Mutating a nanobody against a Lentilactobacillus reductase

The target is a reductase from Lentilactobacillus: MLYQYRKDYEKITMGLFSLVSELQNMDLVAQEMSWYAAKDDRLIYLWRDPSNNWSGLVGIELQGNQLLVHQLVLTPQSVSQGNYNRIFDDLQDLYPKYQIVVGFENRAAWEKWENAINHA

The starting nanobody, numbered sequentially rather than by an antibody scheme: EVQLVESGGGLVKPGGSLRLSCAASGFTGSFFIMAWFRQAPGKEREFVSAIAVNGFAFYVDSVKGRFTISRDNAKNSLYLQMNSLRAEDTAVYYCAANTKGLSSAGEFDYWGQGTLVTVSS

Backbone model:
């Protein structure tokens, strides 16, 4: 389930951003979070797994009819295609009129999800 | 060639402490993320703790407050201080490392051979 970032989530949000390969120090994490805060169409979501654990982070930007996924991170114990599918389902439910677009690093998980929903 | 070698396992009584070490060789940069996993007899390998190059650490709930992960980036060494050990902590502990962020599959590229920790009265 997706929860929009709030200030009281800052500690875990910075921790989850530390798993992103481009954000290799806390100054870069702080810059990324400031980038999201700079415009209303840039959003950070925290993700709770089915057991109600804070297990992921999704950074998005809304652009036209596209939902651009800039970060999609799961904690190491939560990485699974099932959880990526749940996140993409939750994103699509929240933004039903948008087309989800992912970068290269998330293409495999997105393609598996897209195939599953198109063949259901 | 990259090698990860764990050490520090052994037999310890419940409530005791052990410190695990992992030494890396064959890699001159810093690993982006390093982690400990464990595998108890008859169970799947499970995540214990991870630490990023910037020192931020993650723990599975069952070890929070008892285990402390740390790393020395200059040596490419990884450590796990295990306190208040319980019988359920008995497992082979594996060092894992990756030179970049985790993919969507969450796979680590490099693994050690493991070190046995036995917690028994």
């Amino acid at each position: 389930m997706l929860y929009q970032y709030r200030k009281d989530y800052e500690k875990i949000t910075m921790g989850l951003f530390s798993l992103v390969s481009e954000l290799q120090n806390m100054d870069l994490v702080a810059q990324e979070m400031s980038w999201y805060a700079a415009k209303d169409d840039r959003l950070i979501y925290l993700w709770r797994d089915p057991s109600n654990n804070w297990s992921g982070l999704v950074g998005i930007e809304l652009q036209g009819n596209q939902l651009l996924v800039h970060q999609l991170v799961l904690t190491p114990q939560s990485v699974s295609q099932g959880n990526y599918n749940r996140i993409f389902d939750d994103l699509q439910d929240l933004y039903p009129k948008y087309q989800i677009v992912v970068g290269f690093e998330n293409r495999a998980a997105w393609e598996k999800w897209e195939n599953a929903i198109n063949h259901a | 060639e990259v090698q990860l070698v764990e050490s520090g396992g052994g037999l310890v009584k419940p409530g005791g402490s052990l410190r695990l070490s992992c030494a890396a060789s064959g890699f001159t940069g810093s690993f982006f993320i390093m982690a400990w996993f464990r595998q108890a007899p008859g169970k799947e390998r499970e995540f214990v703790s991870a630490i990023a190059v910037n020192g931020f650490a993650f723990y599975v709930d069952s070890v929070k407050g008892r285990f402390t992960i740390s790393r020395d980036n200059a040596k490419n060494s990884l450590y796990l201080q295990m306190n208040s050990l319980r019988a359920e902590d008995t497992a082979v502990y594996y060092c894992a490392a990756n030179t970049k962020g985790l993919s969507s599959a969450g796979e680590f590229d490099y693994w050690g051979q493991g070190t046995l920790v036995t917690v028994s009265s």

All structures and effects on binding described here are computed predictions, not measurements.

1. What follows from Phe32→His + Ala105→Asn, where the binder's Phe32 in CDR1 rests against target Leu19 and Gln24, and its Ala105 in CDR3 grazes target Val79? Predicted binding is stronger, and this candidate becomes the parent sequence. His32 hydrogen-bonds to the target backbone at Ser18 and Val20 and contacts Val20 and Ser21, while Asn105 still only grazes Val79. Binder Ala52 now meets Ser18, and the backbone of binder Gly101 bonds to Ser21. Histidine's polar ring plausibly suits this exposed backbone, though neither mutation is tested alone.

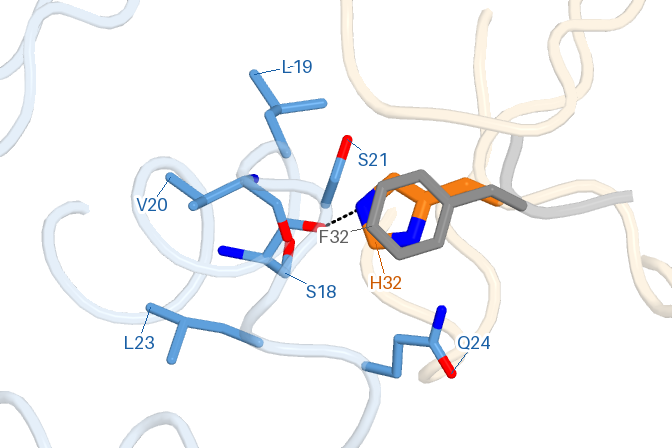
Phe32→His near target Ser18, Leu19, Val20, Ser21 and Gln24, with the old side chain gray, the new one orange and target residues blue. These views use one predicted model apiece and draw its polar contacts as dashes; the text counts only contacts that most of the models share.

2. How does Ala50→Ser fare, at a CDR2 position that only brushes target Pro76? Predicted affinity decreases sharply, and the mutation is dropped. No reliable bound arrangement emerges, so contacts cannot explain the loss. A hydroxyl may be poorly accommodated here.

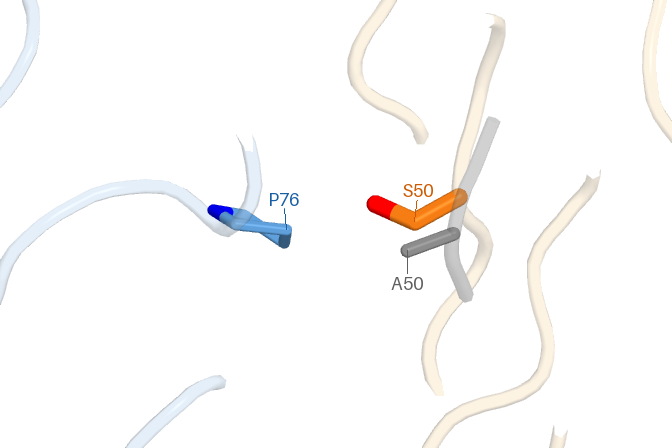
Ala50→Ser beside target Pro76.

3. What does Phe56→Ser do to binding, given that this CDR2 ring lies against Lys11, Met14 and Gly15 of a target helix? The candidate is predicted to bind far more weakly and is set aside. Its placement on the target is uncertain. Glycine leaves an open patch on a helix, which a ring can probably cover much better than serine.

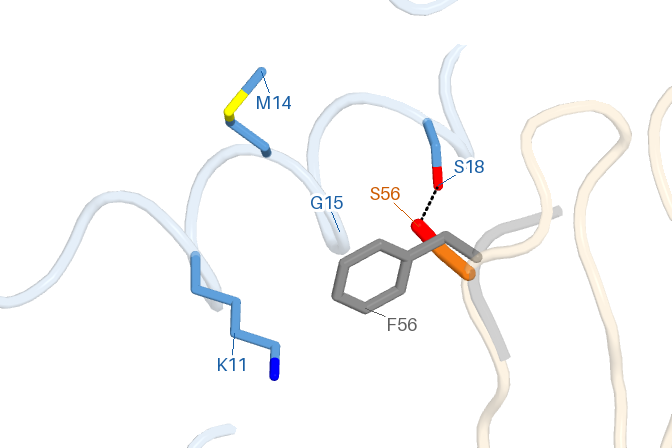
Phe56→Ser with target Lys11, Met14, Gly15 and Ser18.

4. What about Phe56→Tyr + Phe58→Val, which alters that same ring and a CDR2 neighbor touching target Gly15 and Leu19? Predicted binding is much weaker, so both phenylalanines stay. The complex cannot be modelled with confidence. The added hydroxyl, the lost ring at position 58, or both could be responsible.

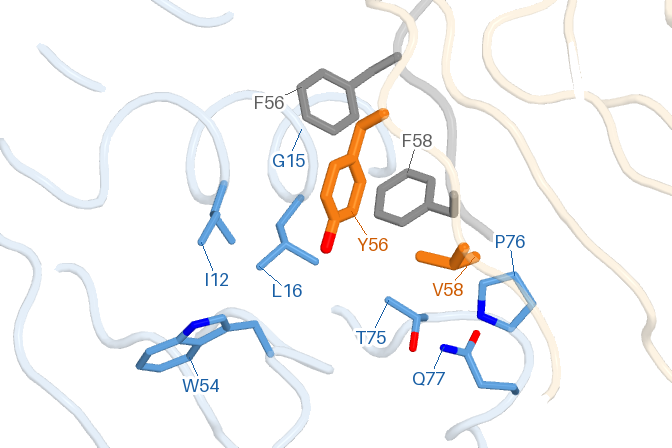
Phe56→Tyr + Phe58→Val among target Ile12, Gly15, Leu16, Trp54, Thr75, Pro76 and Gln77.

5. What happens with Ala52→Tyr, where the CDR2 alanine sits against target Ser18? Predicted affinity decreases steeply, and the parent sequence stands. No dependable binding geometry is found. A space that suits a methyl group is probably too tight for a phenol ring.

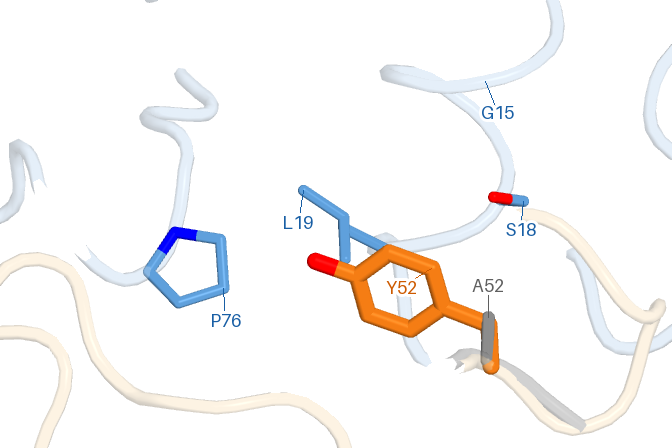
Ala52→Tyr laid onto the earlier design's pose, with target Gly15, Ser18, Leu19 and Pro76.

6. How does the binder respond to His32→Tyr + Ala52→Gln, replacing the histidine bonded to the backbone of target Ser18 and Val20 and the alanine beside Ser18? It is predicted to bind much more weakly, and neither mutation is kept. There is no trustworthy complex to inspect. Crowding at position 52 would fit the previous candidate too, but losing the histidine may also matter.

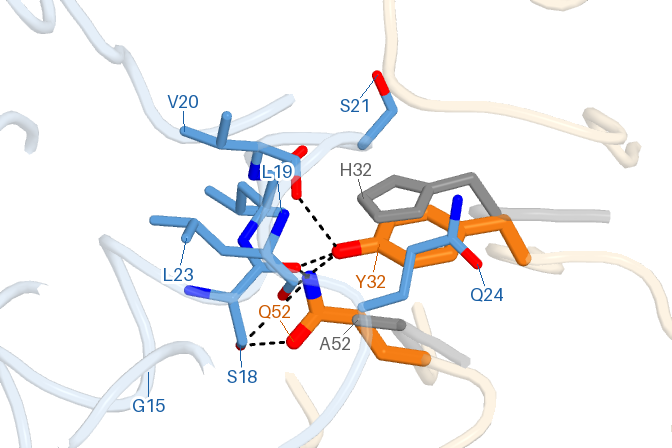
His32→Tyr + Ala52→Gln near target Gly15, Ser18, Val20, Ser21 and Gln24.

7. Does Tyr59→Thr make a difference, when this CDR2 tyrosine only skims target Gln77? Predicted affinity is essentially unchanged, and the parent sequence keeps its tyrosine. Thr59 has no lasting contact with the target, while the backbone of binder Ser104 gains a hydrogen bond to target Tyr84. The ring at position 59 seems to contribute little.

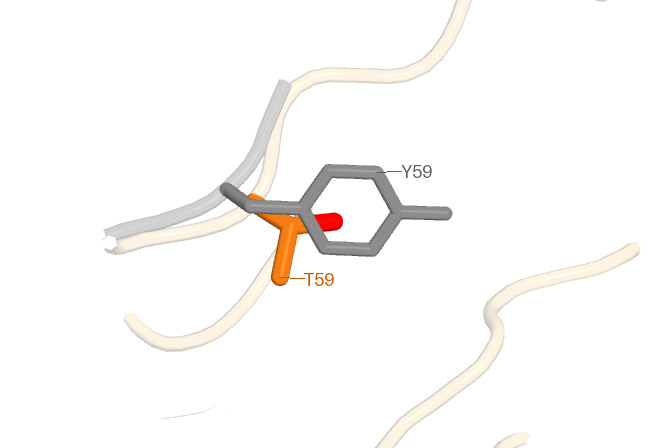
Tyr59→Thr, with no target residue close enough to be drawn.

8. What is the effect of Val53→Ile, lengthening a CDR2 side chain that leans on target Gln24? Predicted binding stays about the same, so valine remains. Ile53 meets the same glutamine. Elsewhere, binder Ser104 gains its backbone bond to target Tyr84, and binder Phe58 loses touch with target Gly15. The extra carbon apparently finds nothing new to cover.

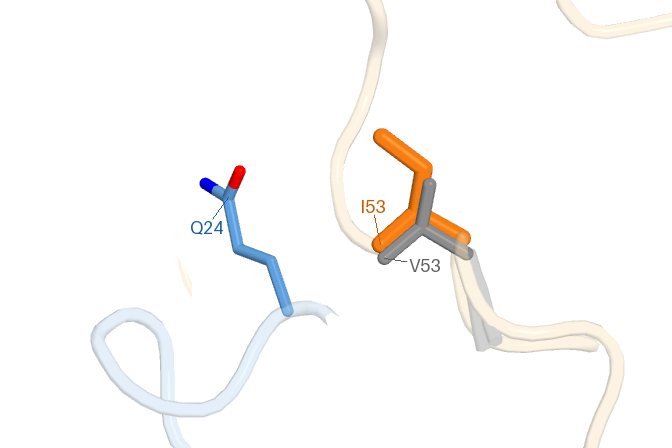
Val53→Ile beside target Gln24.

9. What comes of Asn54→Phe, at a CDR2 position in contact with target Asn25 and Met26? Predicted affinity increases, and the mutation joins the parent sequence. Phe54 keeps those neighbors and also reaches target Ser18, Gln24 and Val29. In CDR3, Leu102 forms a backbone-to-backbone hydrogen bond with target Leu19, and Ser104 trades packing against target Tyr84 for a backbone bond to it. The ring likely covers the nonpolar Met26 and Val29 better than a short amide can.

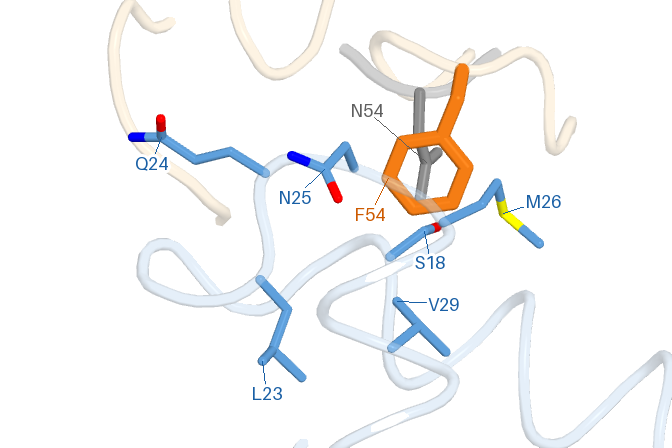
Asn54→Phe with target Ser18, Leu23, Gln24, Asn25, Met26 and Val29.

10. How does Ser104→Gly turn out, given that the serine bonds to target Tyr84 through its own backbone? The candidate is predicted to bind more weakly, and serine is retained. Gly104 makes the same bond, so the contacts do not account for the loss. Glycine may make CDR3 more flexible and costlier to hold in place.

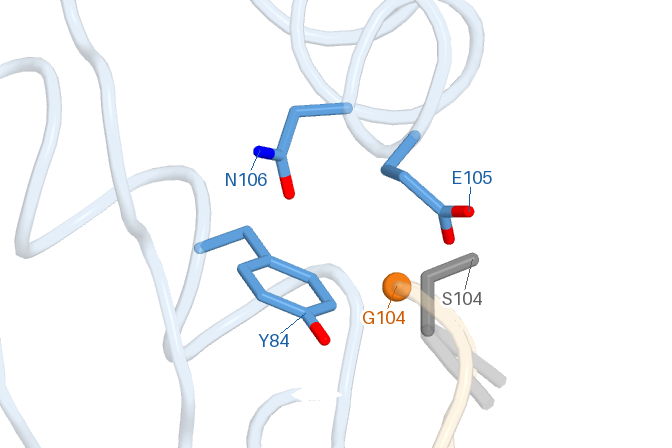
Ser104→Gly near target Tyr84, Glu105 and Asn106.

11. What does Phe58→Leu change, where the ring spans target Gly15, Leu19, Thr75 and Pro76? Predicted binding is weaker, leaving the parent sequence as it is. Leu58 holds only Thr75 and Pro76. Binder Phe56 shifts from target Met14 and Met26 toward Ile12, and binder Gly101 loses its bond to target Ser21. Leucine is hydrophobic but seems too small to bridge the helix and the neighboring loop.

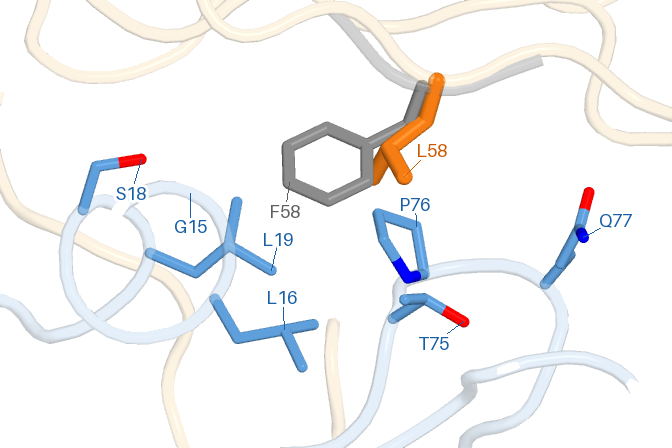
Phe58→Leu among target Gly15, Leu16, Leu19, Thr75 and Pro76.

12. And Phe56→Ile, now that this ring touches target Met14, Gly15 and Met26? Predicted affinity decreases greatly, and the mutation is discarded. Ile56 contacts target Gly15 and Ser18 but neither methionine, and the backbone bond between binder Leu102 and target Leu19 disappears. Hydrophobicity alone appears insufficient, perhaps because a branched side chain cannot lie flat along the helix.

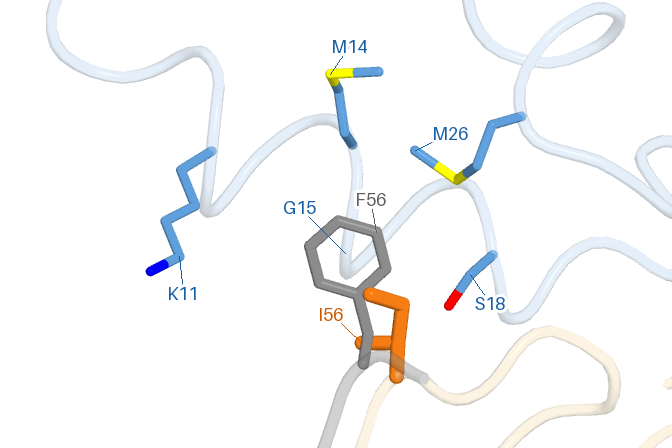
Phe56→Ile with target Lys11, Met14, Gly15, Ser18 and Met26.

13. What results from Ala57→Thr, at a CDR2 position with no persistent target contact? Predicted binding is much stronger, making this the new parent sequence. Thr57 has no steady contact either, but binder Val53 and Phe56 now touch target Ser18, and Phe56 leaves target Met26. These shifts do not clearly explain so large a gain. Threonine favors an extended backbone and may steady the segment carrying Phe56 and Phe58.

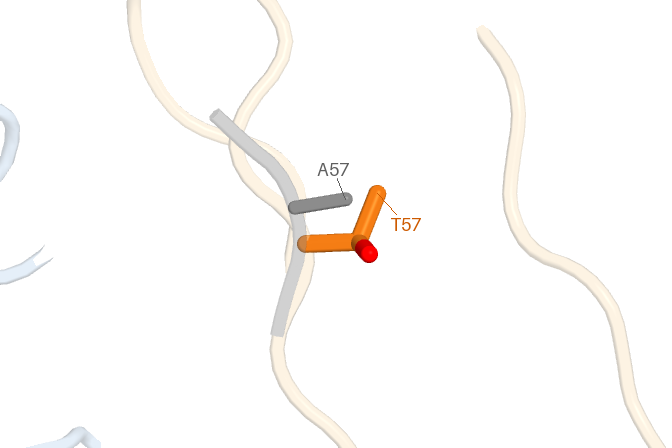
Ala57→Thr, with no target residue near enough to appear.

14. How does Phe56→Gln fare, with the ring now settled on target Met14, Gly15 and Ser18? This candidate is predicted to bind far more weakly, so Phe56 stays. Gln56 keeps only Gly15. Binder Ala52 and Val53 lose contact with Ser18, and binder Leu102 no longer nestles against target Leu19. A flexible polar chain probably cannot replace a ring that both covers the helix and supports nearby contacts.

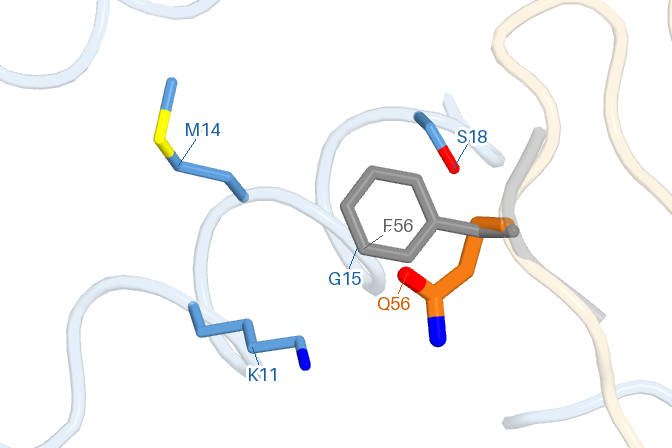
Phe56→Gln beside target Lys11, Met14, Gly15 and Ser18.

15. What happens with Phe54→Tyr + Ser104→Val, when Phe54 covers target Ser18, Gln24, Asn25, Met26 and Val29, and Ser104 bonds to target Tyr84 and the backbone of target Glu105? Predicted affinity decreases, and neither mutation carries forward. Tyr54 hydrogen-bonds to the target backbone at Leu23, Gln24 and Asn25 but loses Val29. Val104 keeps the backbone bond to Tyr84 and presses against that residue, but loses the Glu105 bond. The new contacts may not repay those lost, though the two mutations cannot be judged separately.

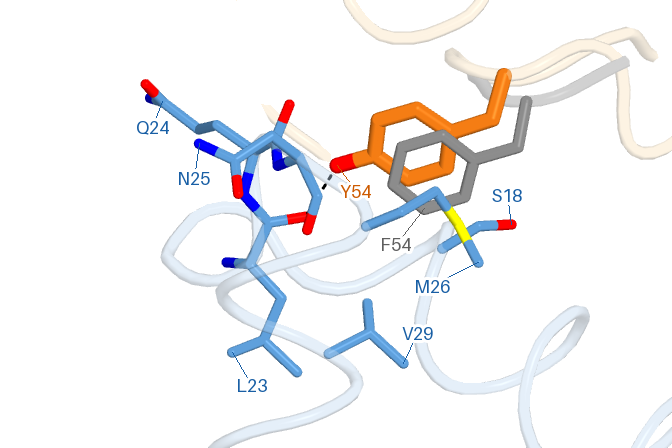
Phe54→Tyr with target Ser18, Leu23, Gln24, Asn25, Met26 and Val29.

16. What about His32→Trp + Ser104→His, where His32 bonds to the backbone of target Ser18 and touches Ser21, and Ser104 bonds to target Tyr84 and Glu105? Predicted binding is far weaker, and the parent sequence is unchanged. Trp32 keeps the Ser18 bond but lies against target Gln24 and Asn25. His104 touches and bonds to target Tyr84 and Asn106, giving up Glu105. Binder Ala52 and Val53 lose Ser18, and binder Phe54 loses target Val29. One or both larger side chains may push CDR2 out of place.

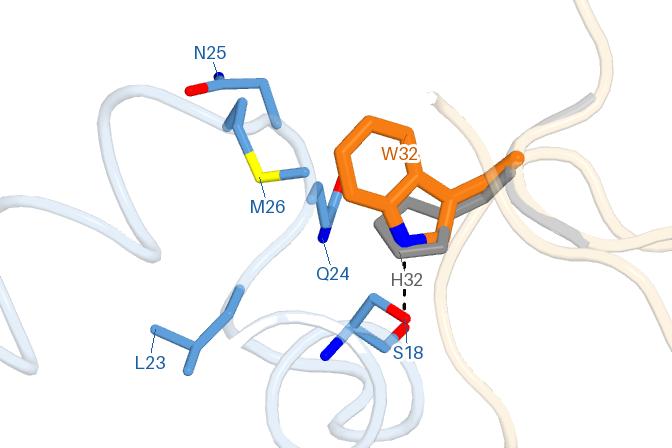
His32→Trp with the old binder laid onto the new pose, near target Ser18, Leu23, Gln24, Asn25 and Met26.

The best design is candidate 13, which carries Phe32→His + Asn54→Phe + Ala57→Thr + Ala105→Asn and is predicted to bind far more tightly than the starting nanobody: EVQLVESGGGLVKPGGSLRLSCAASGFTGSFHIMAWFRQAPGKEREFVSAIAVFGFTFYVDSVKGRFTISRDNAKNSLYLQMNSLRAEDTAVYYCAANTKGLSSNGEFDYWGQGTLVTVSS

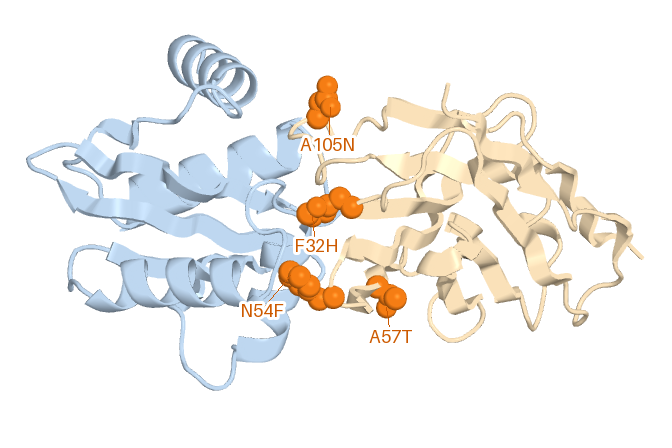
The whole final complex, with the target pale blue, the binder pale orange and the side chains that differ from the start as orange spheres.

What, then, does this target want from a binder? The predictions favor an aromatic CDR2 face, with Phe54 reaching target Met26 and Val29, Phe56 lying over target Met14, Gly15 and Ser18, and Phe58 linking target Leu19 to Thr75 and Pro76. They also favor threonine at binder position 57, apparently as indirect support, and alanine at positions 50 and 52. Histidine at 32 offers a hydrogen bond to the target backbone, although its benefit is seen only together with binder Asn105.

Around this core, in a confidently modelled interface, the CDR3 backbone at Gly101, Leu102 and Ser104 bonds to target Ser21, Leu19 and Tyr84, respectively. Framework Phe47 rests on target Pro76 and Gln77, and framework Asp61 bonds to target Asn53. Binder positions 53 and 59 tolerate the substitutions tried.

The predictions argue against replacing Phe56 with a polar or branched side chain, shrinking Phe58, enlarging Ala52, or placing serine at 50 or glycine at 104. Nor do they reward extra hydrogen bonds in candidates that also lose part of the CDR2 packing.